A binding site made mostly of loops poses an awkward chemical problem: greasy side chains, charges and exposed backbone lie side by side, and a binder has to cover the first without stranding the others. The site here belonged to a RidA family protein from a Candidatus Bathyarchaeota archaeon, and the binder was a nanobody. Computation, not experiment, lies behind every structure and every effect on binding described here.

Target sequence: MMKEAILSKKFPKSDLPFSHGFKAGNFVFTSGQVGRNPETGELAEGIEEQTKQTLKNIEIILEEAGCSKSDIIKVTVFLPDIRDYNDMNKVYGNFFNKPHPARSCVEAKLANQKYKVEIEAIAYKNS

Starting nanobody: EVQLQASGGGLVQAGGSLRLSCAASRSLLSFVITGWYRQAPGKQRELVASINIKGKTKYPDSVKGRFAISRDNAENTVYLQMNSLKPEDTAVYYCNTEEFPARDFWGQGTQVTVSS

A model of the two together, with the target as the first chain:
Amino acid sequence: MMKEAILSKKFPKSDLPFSHGFKAGNFVFTSGQVGRNPETGELAEGIEEQTKQTLKNIEIILEEAGCSKSDIIKVTVFLPDIRDYNDMNKVYGNFFNKPHPARSCVEAKLANQKYKVEIEAIAYKNS
Amino acid sequence: EVQLQASGGGLVQAGGSLRLSCAASRSLLSFVITGWYRQAPGKQRELVASINIKGKTKYPDSVKGRFAISRDNAENTVYLQMNSLKPEDTAVYYCNTEEFPARDFWGQGTQVTVSS
Repeated sequence: MMKEAILSKKFPKSDLPFSHGFKAGNFVFTSGQVGRNPETGELAEGIEEQTKQTLKNIEIILEEAGCSKSDIIKVTVFLPDIRDYNDMNKVYGNFFNKPHPARSCVEAKLANQKYKVEIEAIAYKNS
Repeated sequence: EVQLQASGGGLVQAGGSLRLSCAASRSLLSFVITGWYRQAPGKQRELVASINIKGKTKYPDSVKGRFAISRDNAENTVYLQMNSLKPEDTAVYYCNTEEFPARDFWGQGTQVTVSS
């Protein structure tokens, strides 16, 4: 099984010890993403805009690996405040076509209180 | 780990100028937002200037036109030029950097005191 780090030039350079994603055979794993615009560094305002930007950042990683959102099979959503579940889910639902990926959604504190959502994804593409 | 060293504070008379410096222990190119905040006694910490990865700056109305943020990527240093200082600018000034995707770093503060 071949392994390959996925590093997108659309993301800023970073000294942090992780890749944007990793490909292993037909699977692609993304790092956790938050609602920060990679071109400007600006954090989106509120749960809906942060969810939208987070999912867009996941798409950027997948496109670098030759995948699209339709290849996503598993998503994990972390919410620091579970009261945001319905607002997050509205944006999430508009992003995916049926059938939807398998999903876990859990409440967890994130690396900074200003982040209202973090999402990671696993994609599979039989090429 | 990032260390931020703020300097350049001091006592200045109203109408005067100061330039604050914040030296980073790593390349500023690894940070997507860099900024200066201030906190006067008994008040909340407030943003006074920020500069994003594209060089776009933001200032609150209270300092707009008087303060200017800039950065020197070769020296890993961000600056705050403060002109036309007023007694209400008296505060501890802190520099801050934000690293994509999710991490913030804060410097120790430097005291600015503006006498009337």

Numbering ran sequentially along each chain, without an antibody scheme. Each round made swaps in the parent, the best nanobody so far, and was compared with it.

Round 1 made I53L in CDR2, with E98P and F100Y in CDR3. I53 had rested on target P12 and T40, E98 had paired with target R36 and K114, and F100 had covered target F11, P12, R36 and P38. Together the swaps tended to worsen predicted binding. No reliable pose emerged, although proline could not have kept the salt bridges. The parent stayed.

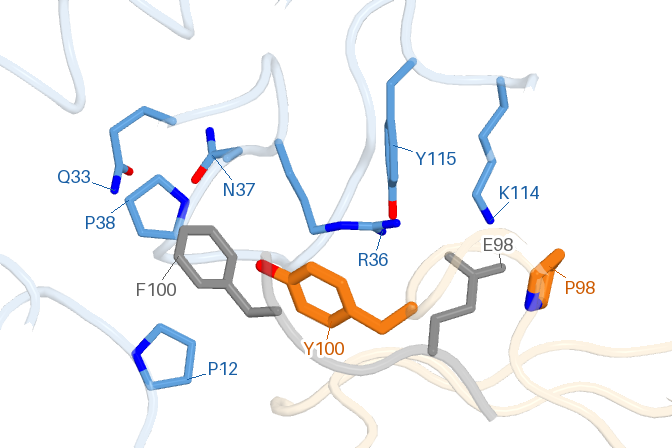
F100Y and E98P, overlaid on the parent's pose near target P12, R36 and K114, with old side chains gray, new ones orange and target residues blue. In every panel, a dashed line is a polar contact in that particular model; the discussion ignores those that don't recur across predictions.

Round 2 combined R26N in CDR1 with N52H and I53D. R26 had formed a salt bridge with target D15, N52 had hydrogen-bonded to target E42, and I53 had lain against target P12 and T40. With these swaps, the nanobody was predicted to grip far worse, and they were dropped. Its placement was uncertain, but an aspartate near the target's acidic E39 and E42 may have been repelled.

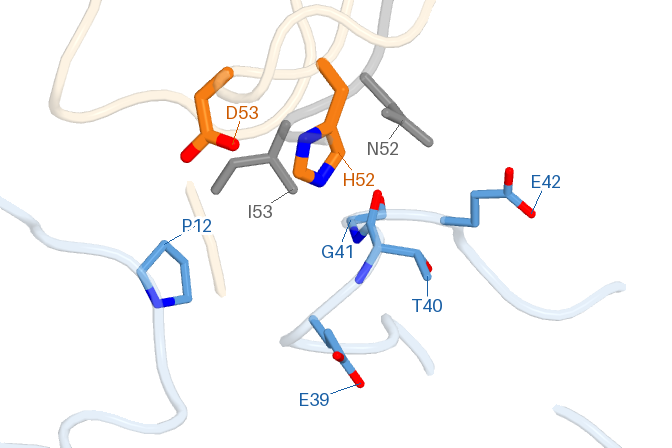
N52H and I53D beside target P12, T40 and E42.

Round 3 tried E99V, where the CDR3 glutamate had leaned on target L16. Computed binding afterward was about the same, so the parent stood. Valine also touched L16, suggesting that this contact needed no charge. Binder D104 lost its salt bridge to target K114 without evident net cost.

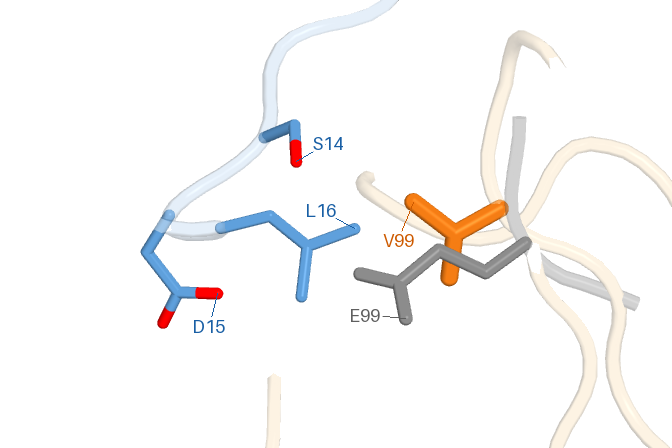
E99V beside target D15 and L16.

Round 4 changed CDR1 with R26P, V32I and I33V. R26 had paired with target D15, V32 had touched target P12 and G41, and I33 had also met G41. For this variant, predicted binding strength shrank sharply, and it was discarded. Without a dependable pose, removal of the charge could not be separated from reshaping of the loop.

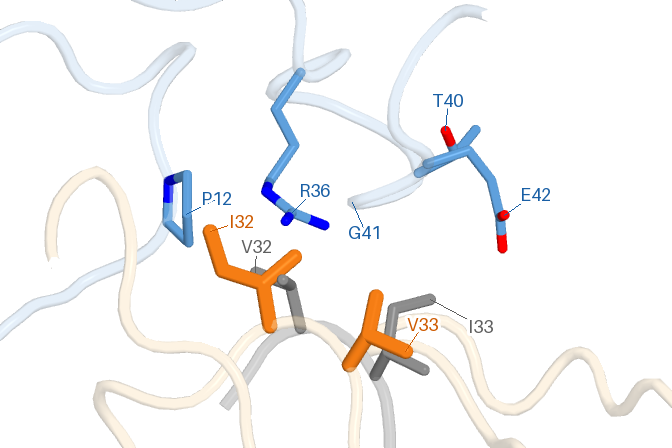
V32I and I33V near target P12 and G41.

Round 5 made P101Y in CDR3. The proline had sat against target F18, its backbone hydrogen-bonded to target R36. This swap greatly improved predicted binding and gave a new parent. Tyrosine packed against target L16, F18 and Q33 and hydrogen-bonded to Q33, so the larger ring probably filled space that proline had left open. Elsewhere, binder V32 and the E99 backbone reached target R36, and I53 gained a backbone hydrogen bond with target T40, while A102 stopped packing against target Y115.

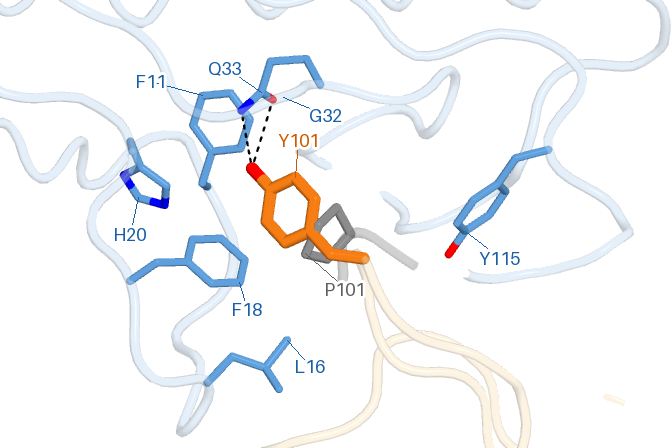
P101Y among target L16, F18 and Q33.

Round 6 tested I53L alone, at a residue that touched target P12 and T40 and bonded to the T40 backbone. With leucine, the modelled grip was about the same, and the parent was retained. All those contacts survived, as might be expected of two similarly greasy isomers.

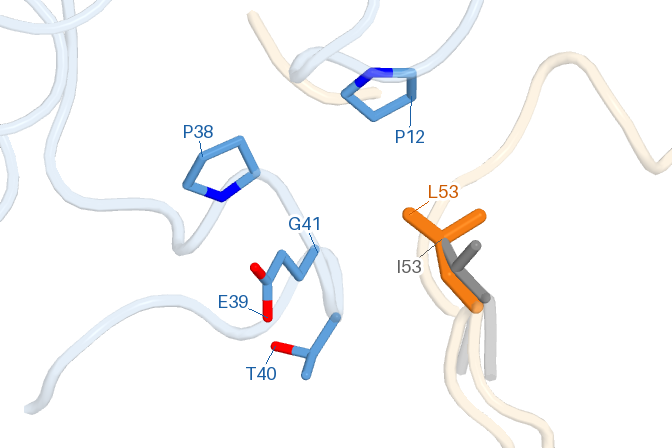
I53L beside target P12 and T40.

Round 7 joined I53L to A102G and R103P in CDR3. I53 had met target P12 and T40, the A102 backbone had hydrogen-bonded to target N112 and Y115, and R103 had only grazed target A111 and N112. Predicted binding afterward was stronger, and all three swaps entered the parent. Unchanged contacts left the gain unexplained. Since I53L alone had been neutral, the glycine and proline may have favored a suitable CDR3 shape.

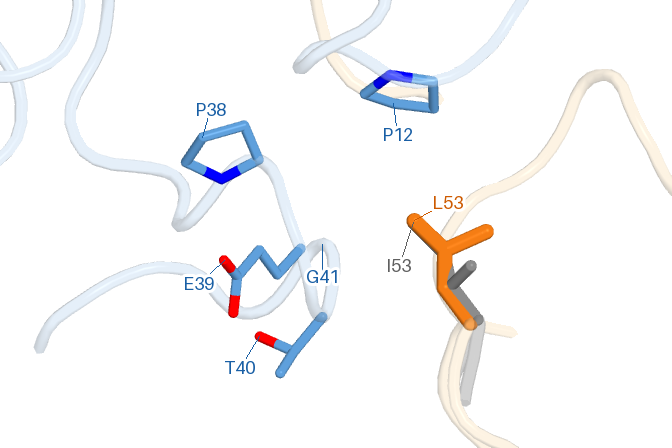
I53L against target P12, T40 and G41.

Round 8 made L53I, E98T and G102K. L53 had contacted target P12 and T40, E98 had bridged target R36 and K114, and G102 had bonded through its backbone to target N112 and Y115. For this variant, computed binding strength fell steeply, leaving the parent in place. I53 traded target P12 for G41, T98 hardly reached R36, and K102 lay on target L16 without the backbone bonds. Losing so many polar links around CDR3 was the likeliest cause.

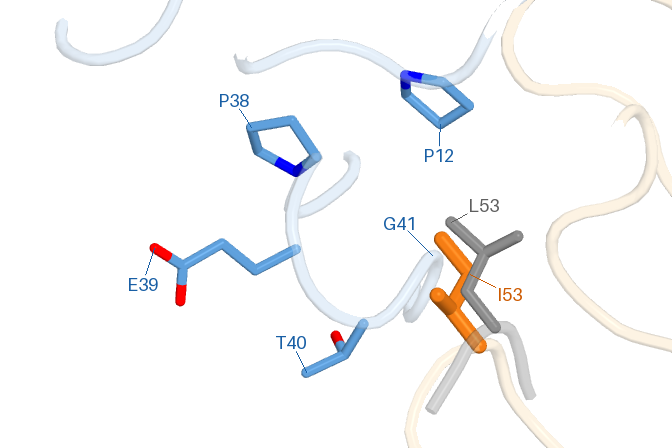
L53I near target P12, T40 and G41.

Round 9 introduced L29F, N52L and F100A. L29 had brushed target K13, N52 had touched target T40 and hydrogen-bonded to E42, and F100 had spanned target F11, P12 and R36 through P38. The trio tended to weaken predicted binding and was set aside. F29 remained marginal, L52 touched E42 without a hydrogen bond, and A100 kept only backbone bonds. Either the polar loss or the lost packing could have been responsible.

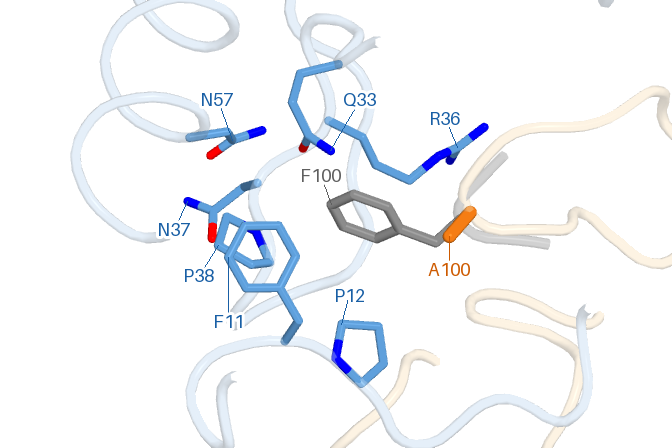
F100A facing target F11, P12, R36 and P38.

Round 10 tried D104L, replacing a CDR3 aspartate that hydrogen-bonded to target N112 and paired with target K114. With leucine, the nanobody was expected to grip worse, so aspartate stayed. L104 merely rested on K114, and binder G102 also lost its bond to N112. Because the salt bridge had vanished harmlessly in round 3, the N112 bonds may have mattered more.

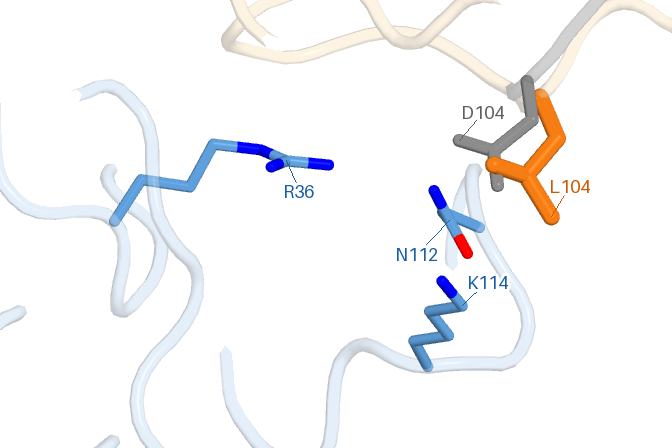
D104L beside target N112 and K114.

Round 11 combined F100V, Y101S and D104N. F100 had covered the target patch around P12 and R36, Y101 had engaged target L16, F18 and Q33, and D104 had held target N112 and K114. Predicted binding afterward was far weaker, and nothing was kept. V100 retained just a backbone bond to R36, S101 made only glancing contacts, and N104 held N112 but not K114. Removing both rings probably left too little of the target covered.

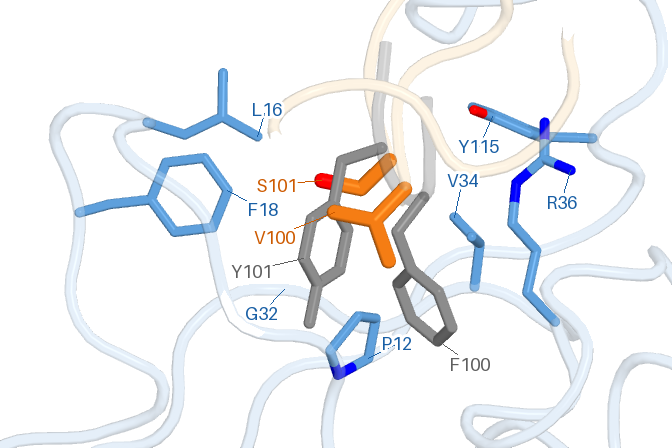
F100V and Y101S near target P12, L16, F18 and R36.

Round 12 made S30R, N52Y and P103L. S30 had hydrogen-bonded to target D15, N52 had met target T40 and bonded to E42, and P103 had skimmed target A111 and N112. For this variant, modelled binding strength shrank, and the parent continued. Binder R30 and K56 gained salt bridges to D15 and E42, respectively. However, Y52 lacked the hydrogen bond, binder I33 lost its packing, and L53 lost its backbone bond to T40, suggesting that this target loop fitted less snugly.

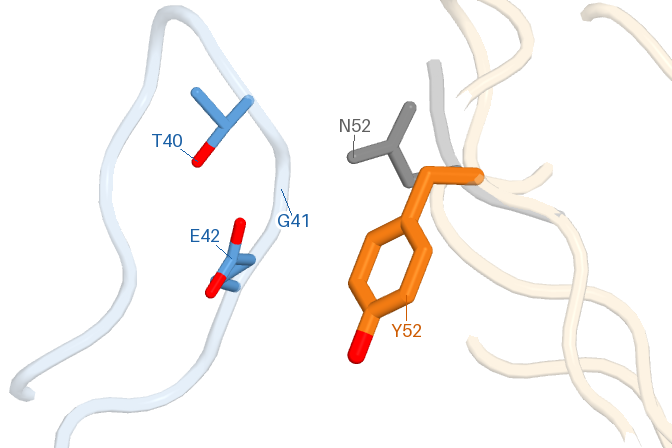
N52Y beside target T40, G41 and E42.

Round 13 brought S30G, T34M and P103R. S30 had bonded to target D15, T34 had made no lasting contact, and P103 had barely reached target A111 and N112. The set tended to leave predicted binding alone and was not adopted. G30 and M34 made no steady contacts and R103 stayed peripheral, so neither the serine's bond nor the proline appeared essential.

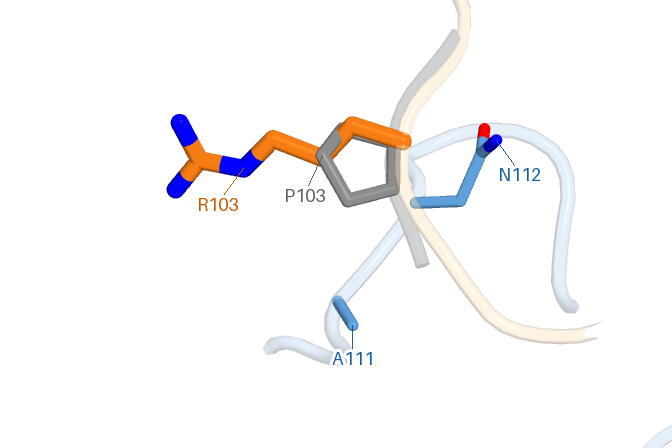
P103R near target A111 and N112.

Round 14 made L29E, S30L and E99Q. L29 had grazed target K13, S30 had bonded to target D15, and the E99 backbone had bonded to target R36. With these swaps, the nanobody was predicted to grip better and became the parent. E29 formed a salt bridge with K13, L30 packed against target S14 and D15, and Q99 kept the backbone bond. The new charge pair and added packing were plausible contributors, though neither was tested alone.

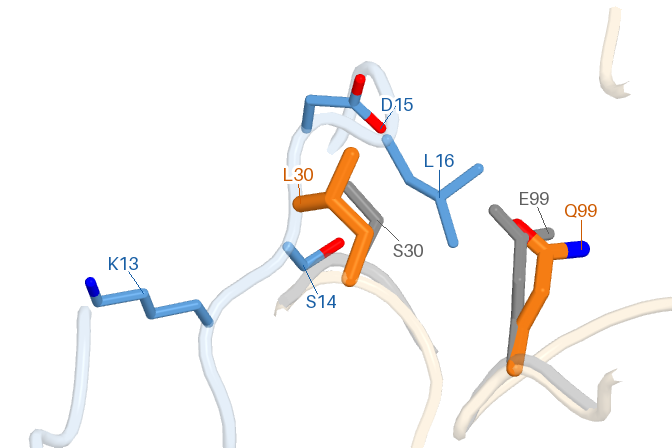
E99Q and S30L near target S14, D15 and L16.

Round 15 combined V32T, F100S and Y101F. V32 had touched target P12, R36 and G41, F100 had covered target F11, P12 and R36 through P38, and Y101 had engaged target L16, F18 and Q33. Computed binding afterward was about the same, so the parent held. T32 hydrogen-bonded to R36, S100 kept only its backbone bond, and F101 packed against target F18, V34, A111, Y115 and E118. These new contacts may have offset the missing ring at position 100.

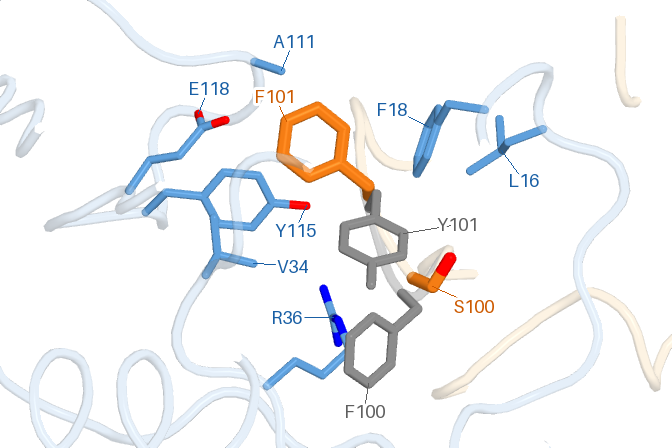
Y101F and F100S among target F18, V34, R36 and Y115.

Round 16 tested F100M alone, where the ring had lain across target F11, P12, R36, N37 and P38. For this variant, predicted binding strength persisted, and phenylalanine stayed. Methionine kept the backbone bond to R36 and all the packing except N37, suggesting that a flexible hydrophobic chain could stand in for the ring.

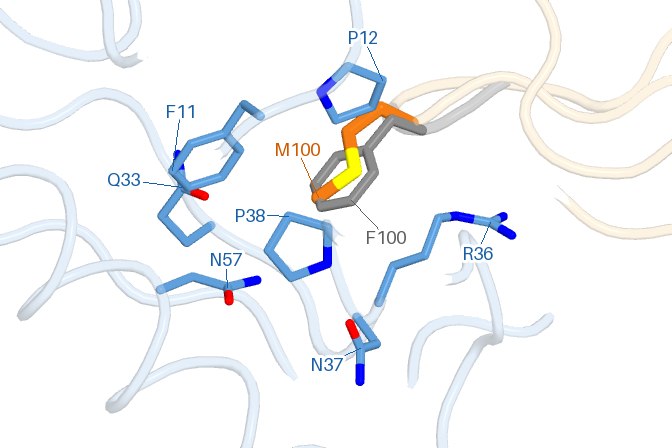
F100M against target F11, P12, R36 and P38.

The best design was the parent from round 14, carrying L29E, S30L, I53L, E99Q, P101Y, A102G and R103P. Its interface was modelled with confidence, and its predicted binding was far stronger than at the start.

Final nanobody: EVQLQASGGGLVQAGGSLRLSCAASRSLELFVITGWYRQAPGKQRELVASINLKGKTKYPDSVKGRFAISRDNAENTVYLQMNSLKPEDTAVYYCNTEQFYGPDFWGQGTQVTVSS

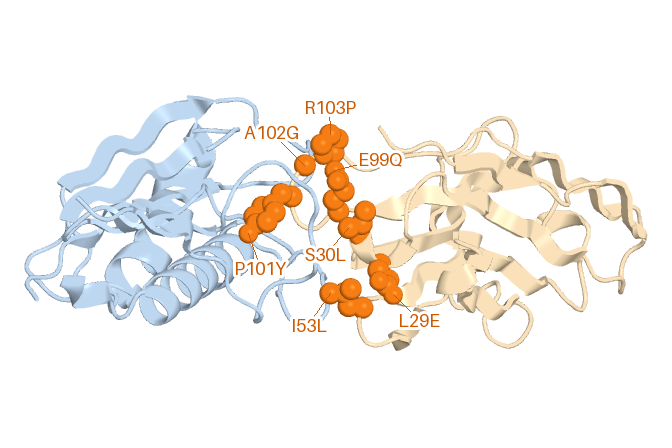
The final complex, with the target pale blue, the binder pale orange and side chains that differ from the start as orange spheres.

Above all, the predictions favored an aromatic ring at binder position 101, against target F18 and its neighbors. Position 100 accepted phenylalanine or methionine over target F11 and P12, and even serine when accompanied by T32 and F101. They also favored binder D104 facing target N112 and K114 and, with less certainty because the swaps were grouped, acids at 98 and 29 for the target's basic residues, glycine at 102 and leucine at 30. Along the target's T40 to E42 loop, the preferred binder residues were asparagine at 52 and leucine or isoleucine at 53, while R26 supplied a partner for target D15. The changes to avoid were leucine at 104 and combinations that shrank both 100 and 101, removed R26 or E98, or placed bulkier side chains at 52.